Changing an antibody interface against a DUF3969 family protein

The target is a DUF3969 family protein from Bacilli: MNNKQSLEKIILIKILGIVNALEENLITIEEAEKILFSPYTIELLKTKKVSNEVLDILILGTELEDVLSLIPDKLNDSLSEIKQLSFQLLKQKNKYEIDDKVLR

The starting antibody Fv, with heavy (HC) and light (LC) chains each numbered sequentially: VH: EVKLQESGPSLVKPSQTLSLTCSVTGDFLYFHVRSWIRQFPGNRLEYMGFVLDSGHPNYNPSLKSRISITRDTSKNQYYLDLNSVTTEDTAVYYCANIKSPYWGQGTTVTVSS VL: DIELTQSPATLSVTPGNSVSISCRASQSLEDDDDENGLFWYQQKSHESPRLLIKYASTLLSGIPSRFSGSGSGTDFTLSINSVETEDLAVYFCQQRYQAHLTFGGGTKLEIK

Co-folded model of the target and the binder:
Amino acid sequence: MNNKQSLEKIILIKILGIVNALEENLITIEEAEKILFSPYTIELLKTKKVSNEVLDILILGTELEDVLSLIPDKLNDSLSEIKQLSFQLLKQKNKYEIDDKVLR
Amino acid sequence: EVKLQESGPSLVKPSQTLSLTCSVTGDFLYFHVRSWIRQFPGNRLEYMGFVLDSGHPNYNPSLKSRISITRDTSKNQYYLDLNSVTTEDTAVYYCANIKSPYWGQGTTVTVSS
Amino acid sequence: DIELTQSPATLSVTPGNSVSISCRASQSLEDDDDENGLFWYQQKSHESPRLLIKYASTLLSGIPSRFSGSGSGTDFTLSINSVETEDLAVYFCQQRYQAHLTFGGGTKLEIK
């Protein structure tokens, strides 16, 4: 089992759940920070060698408070971007069966 | 900890584009609001704008027709482009983060023929 | 645009005396949580500005306790009790109430 690929898939699913809950006003940005969108989470995942593409999405998540406080009319655009990037990365993993000639 | 360093030309001709780079080293996670501030002769400070990691910018309205602030997160750099400069754009240019106490050392740019 | 008017433009003081610098905003800087988006900077010659006080009255860690800030709404004051020679600088207020950040014109503190 590739722990890195499995971890990244789990993170992307969590990101999509959090963004969906934020869009529906079911959780706050503060709650999202406690769950996943924090500097602590990003530093932890760096030590686990999570890809830069996933880390970049998490960084966008940690900026949501700045978007709300400084340019609030862009908040929905930021949430949509996080969602679309997460979809793109998940699609790459969903096309991946564990086969010997594609995996390393 | 966090260090910001401006780089670019010190002399730019009128009507050209002023292009500067801010290089960030240290704790990347504390630097979401990537801003530029300039200081004119006589000490007046002017906030020029910022860009977020998402690429969303916010510009000083007096500059918004001429300014572009962009970033390259893979290089830990962000950039200022100011079009159609005049001698009134002569200033010390700082990169800074409005959410933290960190400012660069500043780079002097003179606009002159 | 929120204009910030500082006074005086220049201030001369003998070391050991106290001074006050005024910053007046063209509109209230107080948000819905009674927090004031007013910040104070010190800039010594040939240096970049240094943040002293955030949110009108909160002194940053490492800043000497002789510096203090007060005020709310449109009227704010930076106070320096028992000025020292190292306090020679230009002092700026800054508002962060709106995303279009603006600065005061500066107050030059001179030592007699």

All structures and outcomes here are computed predictions of the interface, and none has been checked by experiment.

The first variant makes HC Leu29→Tyr and HC Ser54→Tyr, and predicted affinity decreases sharply. In the starting design, HC Leu29 rests against target Ile42, while HC Ser54 hydrogen-bonds to target Glu63 through its backbone and hydroxyl. A large ring may not fit where serine sits, but the variant has no reliable pose to show this. The starting sequence remains the working design.

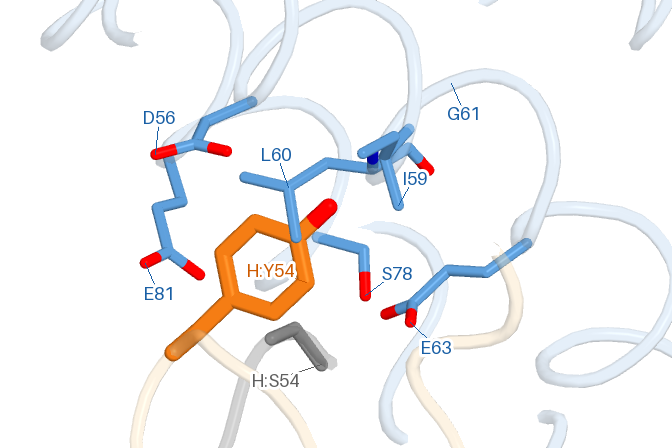
HC Ser54→Tyr laid onto the earlier pose, with the old side chain gray, the new one orange and target residues, including Ile59, Leu60 and Glu63, blue. Dashes in these pictures mark polar contacts in a single prediction; the description keeps to bonds found in a majority of the models.

Combining HC Leu52→Gly with HC Asn58→Trp makes the modelled interface deteriorate greatly. HC Leu52 ordinarily lies against target Glu63, Val67 and Ile71, the last of which also meets HC Asn58. Glycine removes a hydrophobic side chain and loosens the loop, a plausible cost, although the new complex is too uncertain to interpret.

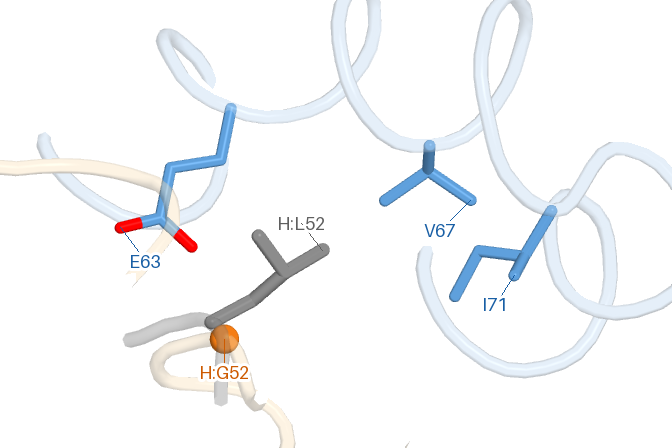
HC Leu52→Gly beside target Glu63, Val67 and Ile71.

With HC Leu29→Met and HC Asn58→Thr, the design ranks lower. The original side chains touch target Ile42 and Ile71, respectively. Both changes are chemically modest, yet the antibody can no longer be placed with confidence, so contacts cannot explain the decline.

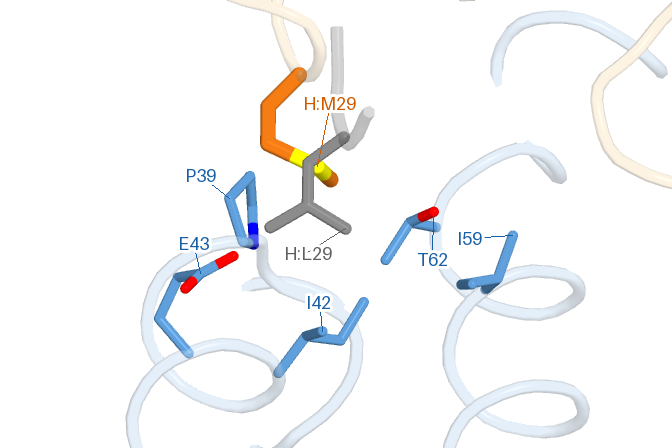
HC Leu29→Met near target Pro39, Ile42 and Glu43.

Pairing HC Leu29→Ile with HC Phe50→Trp is expected to reduce affinity substantially. Isoleucine shifts the branch point of the side chain facing target Ile42, and tryptophan enlarges the ring facing target Leu70 and Ile71. Since both remain hydrophobic, shape may be the difficulty, but no dependable pose emerges.

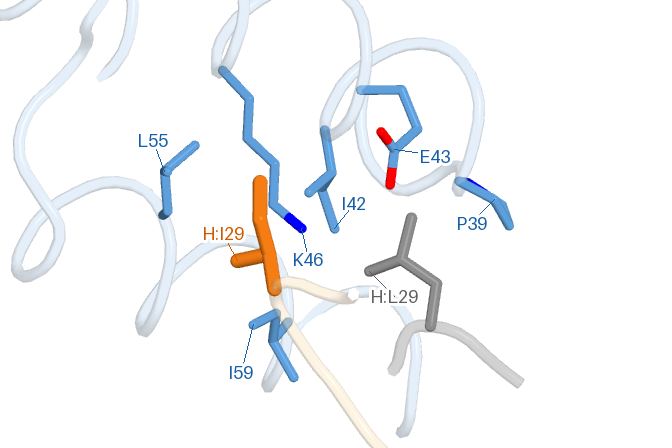
HC Leu29→Ile laid onto the earlier pose, near target Pro39, Ile42 and Ile59.

When HC Leu52→Phe accompanies HC Asp53→Tyr, the modelled interface improves. HC Phe52 keeps leucine's contacts with target Glu63, Val67 and Ile71 and extends to target Asp66 and Leu70. HC Tyr53 removes a negative charge close to target Glu63 while preserving the backbone hydrogen bond to it and the packing against target Ile59. It also touches and hydrogen-bonds to target Asp56. Broader packing and relief of repulsion may both contribute, and both changes enter the working design.

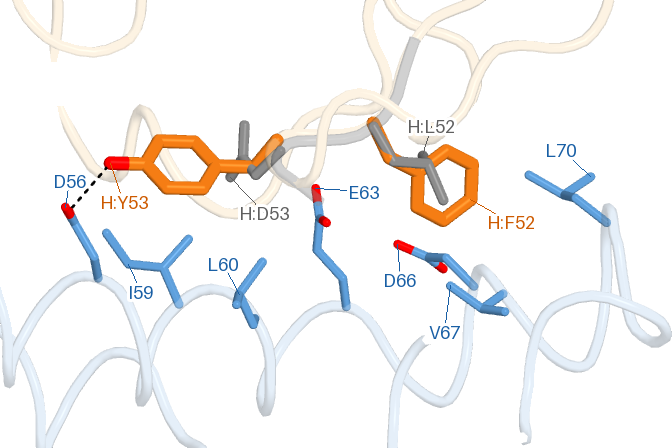
HC Leu52→Phe and HC Asp53→Tyr with target Asp56, Ile59, Glu63, Val67 and Leu70.

HC Tyr30→Thr with HC Arg34→Trp leaves predicted affinity about the same. HC Tyr30 lies against target Ile42 and Ile59, and HC Arg34 grazes target Glu63, whereas neither replacement makes a consistent contact. HC His32 settles against target Thr62 and Glu63, perhaps compensating. The pair is not kept.

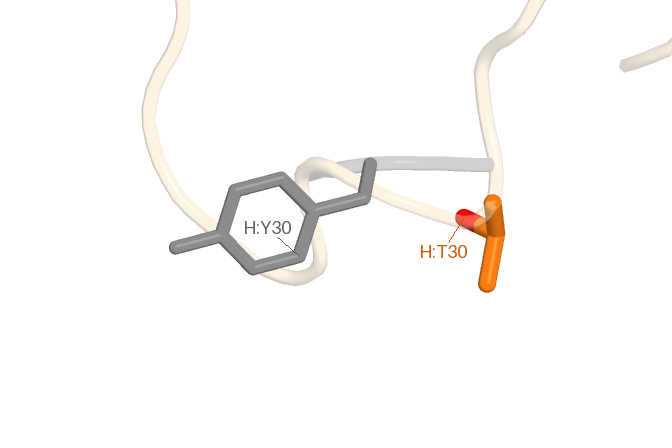
HC Tyr30→Thr with the old binder laid onto the new pose and no target residue near enough to draw.

The variant carrying HC Phe52→Trp and HC Lys99→Arg ranks far lower. In the working design, HC Phe52 covers the patch around target Val67, and HC Lys99 forms a salt bridge with target Asp66. Aromatic character and charge are conserved, so the larger groups may fit poorly, though there is no trustworthy pose to inspect.

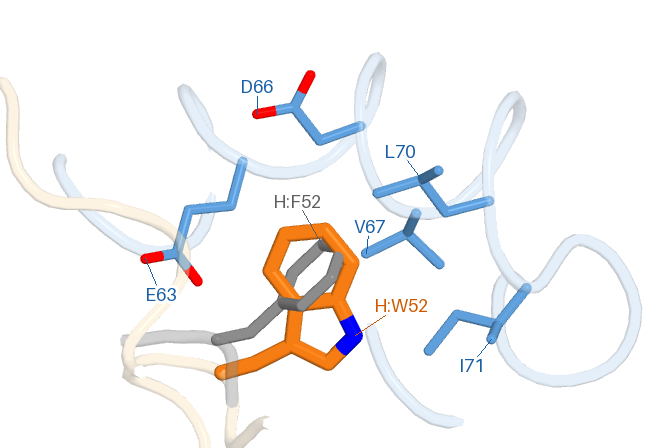
HC Phe52→Trp with target Glu63, Asp66, Val67, Leu70 and Ile71.

Introducing HC His56→Lys and LC Tyr97→Leu is expected to enhance affinity. Where histidine only brushes target Ile71, Ser78 and Glu81, lysine lies against target Leu60 and forms a salt bridge with target Glu81. Its hydrocarbon stem and charged tip seem well suited to these neighbours. LC Leu97 just reaches target Ser69, whereas the tyrosine has no stable contact. Elsewhere, HC Ile98 gains packing against target Leu70 as HC Phe52 loses it, HC Tyr30 leaves target Ile59, and HC Tyr53 loses its hydrogen bond to target Asp56. The salt bridge is a likely contributor, but neither change is tested alone. Both join the working design.

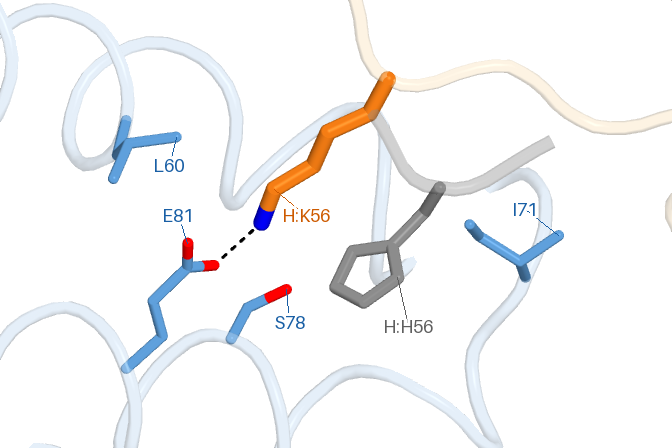
HC His56→Lys with target Leu60, Ile71, Ser78 and Glu81.

After HC Tyr53→Arg and HC Ser54→His, the modelled interaction gets much weaker. Arginine retains tyrosine's contacts with target Ile59 and Glu63 but brings positive charge close to target Lys46. Histidine touches target Leu60 and hydrogen-bonds to target Glu63, yet lacks serine's backbone bond. Repulsion and disturbed loop geometry could each be responsible.

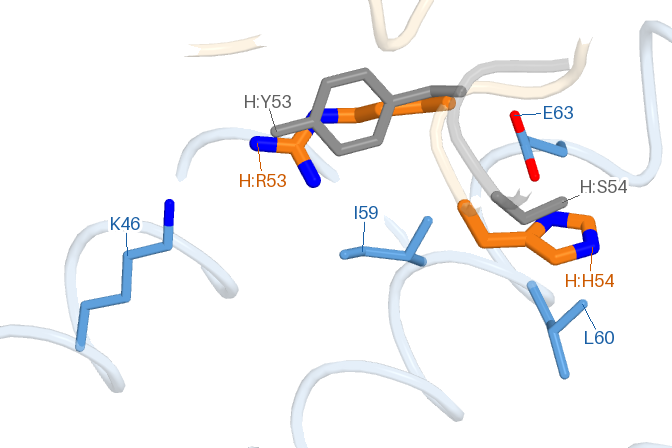
HC Tyr53→Arg and HC Ser54→His with target Lys46, Ile59, Leu60 and Glu63.

Next come HC Phe31→Tyr and LC Asp31→Tyr, and predicted affinity decreases. HC Phe31 rests on target Pro39, a contact that the more polar tyrosine fails to hold. LC position 31 has no lasting contact in either form. HC Tyr53 also loses its backbone bond to target Glu63, and HC Lys99 leaves target Leu70, suggesting a disturbance beyond the changed sites.

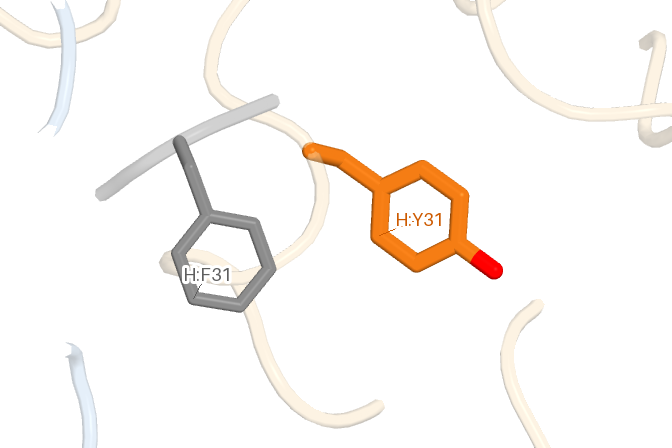
HC Phe31→Tyr with the old binder laid onto the new pose and no target residue within drawing range.

HC Val33→Ser together with HC Ser54→Phe ranks far lower. HC position 33 trades packing against target Asp66 and Leu70 for a backbone hydrogen bond to that aspartate. HC Phe54 lies against target Asp56 and Ile59, abandoning serine's hydrogen bonds to target Glu63. The salt bridge from HC Lys56 to target Glu81 also disappears, as does the contact of HC Lys99 with target Leu70. The new contacts apparently cannot repay these losses.

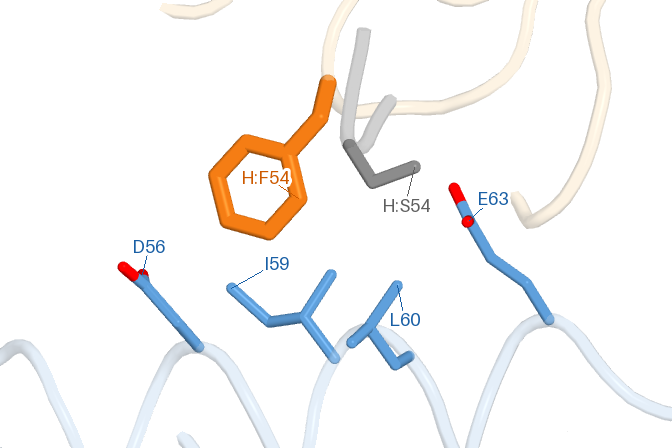
HC Ser54→Phe with target Asp56, Ile59, Leu60 and Glu63.

With HC Tyr30→Ser and LC Gly37→Arg, the modelled interface deteriorates. The heavy-chain change removes a glancing contact with target Pro39, while the light-chain change adds one with target Ser69. Such marginal differences do not explain the result.

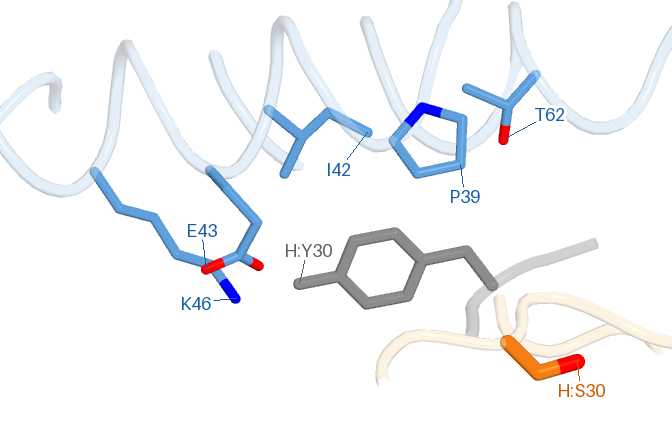
HC Tyr30→Ser near target Pro39, Ile42 and Glu43.

Making HC Tyr53→Val and HC Ser54→Gln is expected to reduce affinity greatly. Valine preserves the contacts with target Ile59 and Glu63. Glutamine lies against target Asp56, Ile59 and Leu60 and hydrogen-bonds to the aspartate, but keeps only the backbone bond to target Glu63. HC His32 and HC Gly55 gain hydrogen bonds to target Asp66 and Glu63, respectively, while HC Phe31 leaves target Pro39. Losing that packing or serine's hydroxyl bond may outweigh the gains, so added contacts alone are a poor guide.

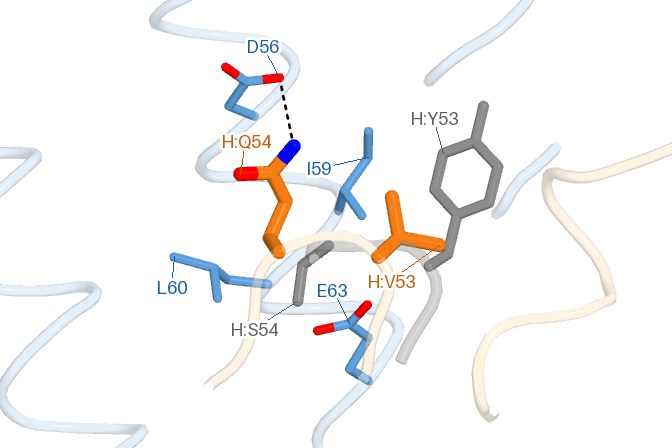
HC Tyr53→Val and HC Ser54→Gln with target Asp56, Ile59, Leu60 and Glu63.

HC Phe31→Leu plus LC Arg96→Tyr ranks about level with the working design. Leucine still meets target Pro39, suggesting that a ring is unnecessary there, and LC Tyr96 reaches target Leu70, which arginine does not. HC Phe28 gains packing against target Pro39 and Glu43, and HC Tyr30 against target Ile59. These additions bring no clear predicted benefit, and the changes are left behind.

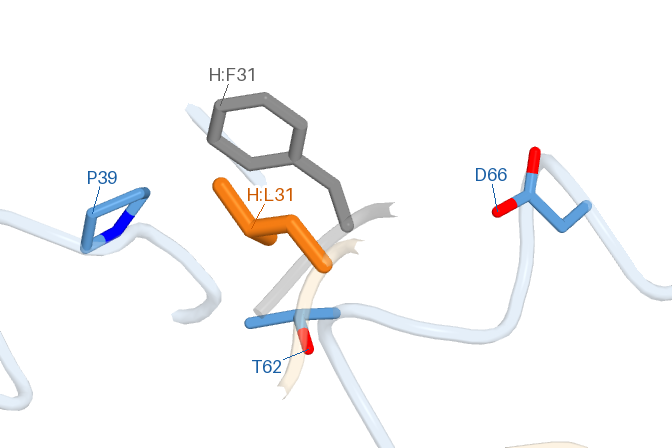
HC Phe31→Leu with target Pro39, Thr62 and Asp66.

When HC Tyr30→Ser is paired with HC Lys56→Gln, the modelled interaction gets weaker. Serine again loses the light touch on target Pro39. Neutral glutamine merely skims target Ile71 and Lys74, giving up lysine's packing and salt bridge. HC Tyr53 regains its bond to target Asp56 and HC Asn58 meets target Ile71, but HC Ser54 loses its bonds to target Glu63 and HC Lys99 leaves target Leu70. This fits a useful role for HC Lys56, although the other variant containing HC Ser30 also ranks lower.

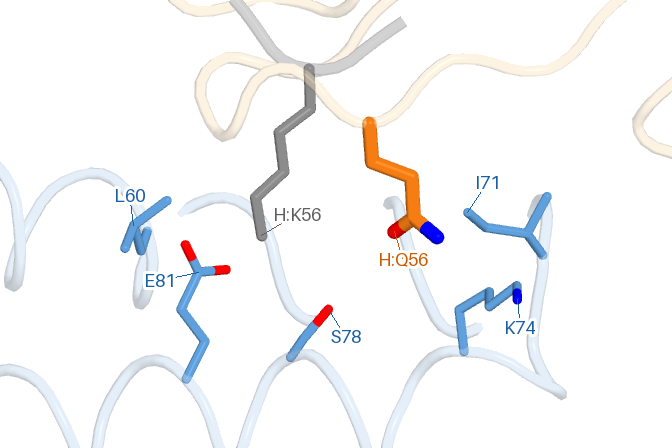
HC Lys56→Gln with target Leu60, Ile71, Lys74 and Glu81.

For HC Ile98→Lys with LC Arg96→Ser, predicted affinity decreases steeply. Lysine contacts target Leu70 as isoleucine does, and LC Ser96 newly grazes target Ser69 and Leu70. Neighbouring HC Lys99, however, loses its hydrogen bond to target Ser69 and its packing against target Leu70. An added charge beside a hydrophobic contact may unsettle this loop.

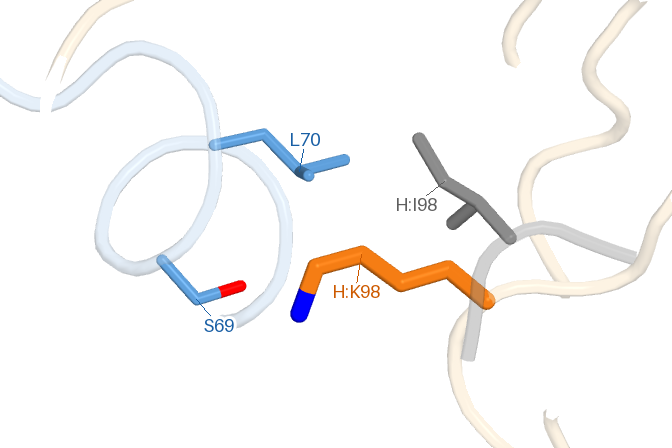
HC Ile98→Lys beside target Ser69 and Leu70.

With HC Phe52→His and HC Lys56→His, the modelled interface deteriorates severely. Histidine is smaller and more polar than the phenylalanine covering target Val67 and Ile71. Being shorter than lysine and mostly neutral, it is also a poorer partner for target Glu81. These remain chemical inferences, because the variant's placement is uncertain.

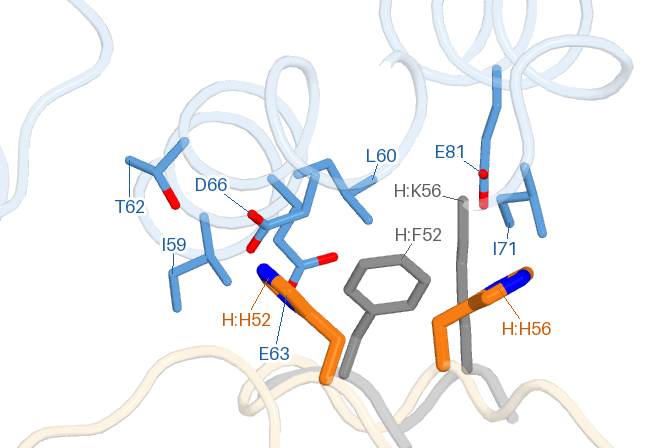
HC Phe52→His and HC Lys56→His laid onto the earlier pose, with target Leu60, Glu63, Asp66, Ile71 and Glu81.

The best design overall carries HC Leu52→Phe, HC Asp53→Tyr, HC His56→Lys and LC Tyr97→Leu. It ranks far higher than the start, and its interface is predicted with moderate confidence.

Its sequence is: VH: EVKLQESGPSLVKPSQTLSLTCSVTGDFLYFHVRSWIRQFPGNRLEYMGFVFYSGKPNYNPSLKSRISITRDTSKNQYYLDLNSVTTEDTAVYYCANIKSPYWGQGTTVTVSS VL: DIELTQSPATLSVTPGNSVSISCRASQSLEDDDDENGLFWYQQKSHESPRLLIKYASTLLSGIPSRFSGSGSGTDFTLSINSVETEDLAVYFCQQRLQAHLTFGGGTKLEIK

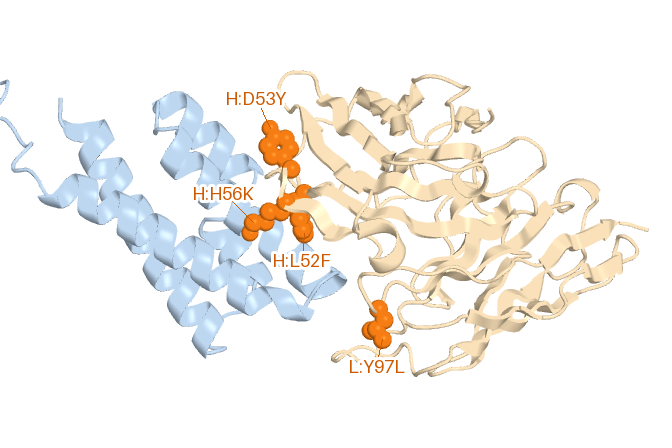
The final complex, with the target pale blue, the binder pale orange and side chains that differ from the start as orange spheres.

Against this target, the predictions favor a heavy chain that covers exposed hydrophobic side chains while pairing with the acids among them. The second heavy-chain binding loop carries much of this. HC Phe52 supplies a nonpolar ring for target Val67 and Ile71, HC Tyr53 an uncharged surface for target Ile59, HC Ser54 a small hydrogen-bonding partner for target Glu63, and HC Lys56 a long, positive side chain for target Glu81.

They also favor keeping hydrophobic HC Val33, HC Phe50 and HC Ile98 around target Leu70, whose backbone bonds to that of LC Ala99. HC Lys99 provides salt bridges to target Glu65 and Asp66, and a nonpolar residue at HC position 31 suits target Pro39. The predictions argue against either charge at HC position 53, bulk at HC position 54, lysine at HC position 98, and glycine, histidine or tryptophan at HC position 52. Every variant replacing HC Leu29 also ranks lower. Because all changes come in pairs, each single-position preference remains an inference.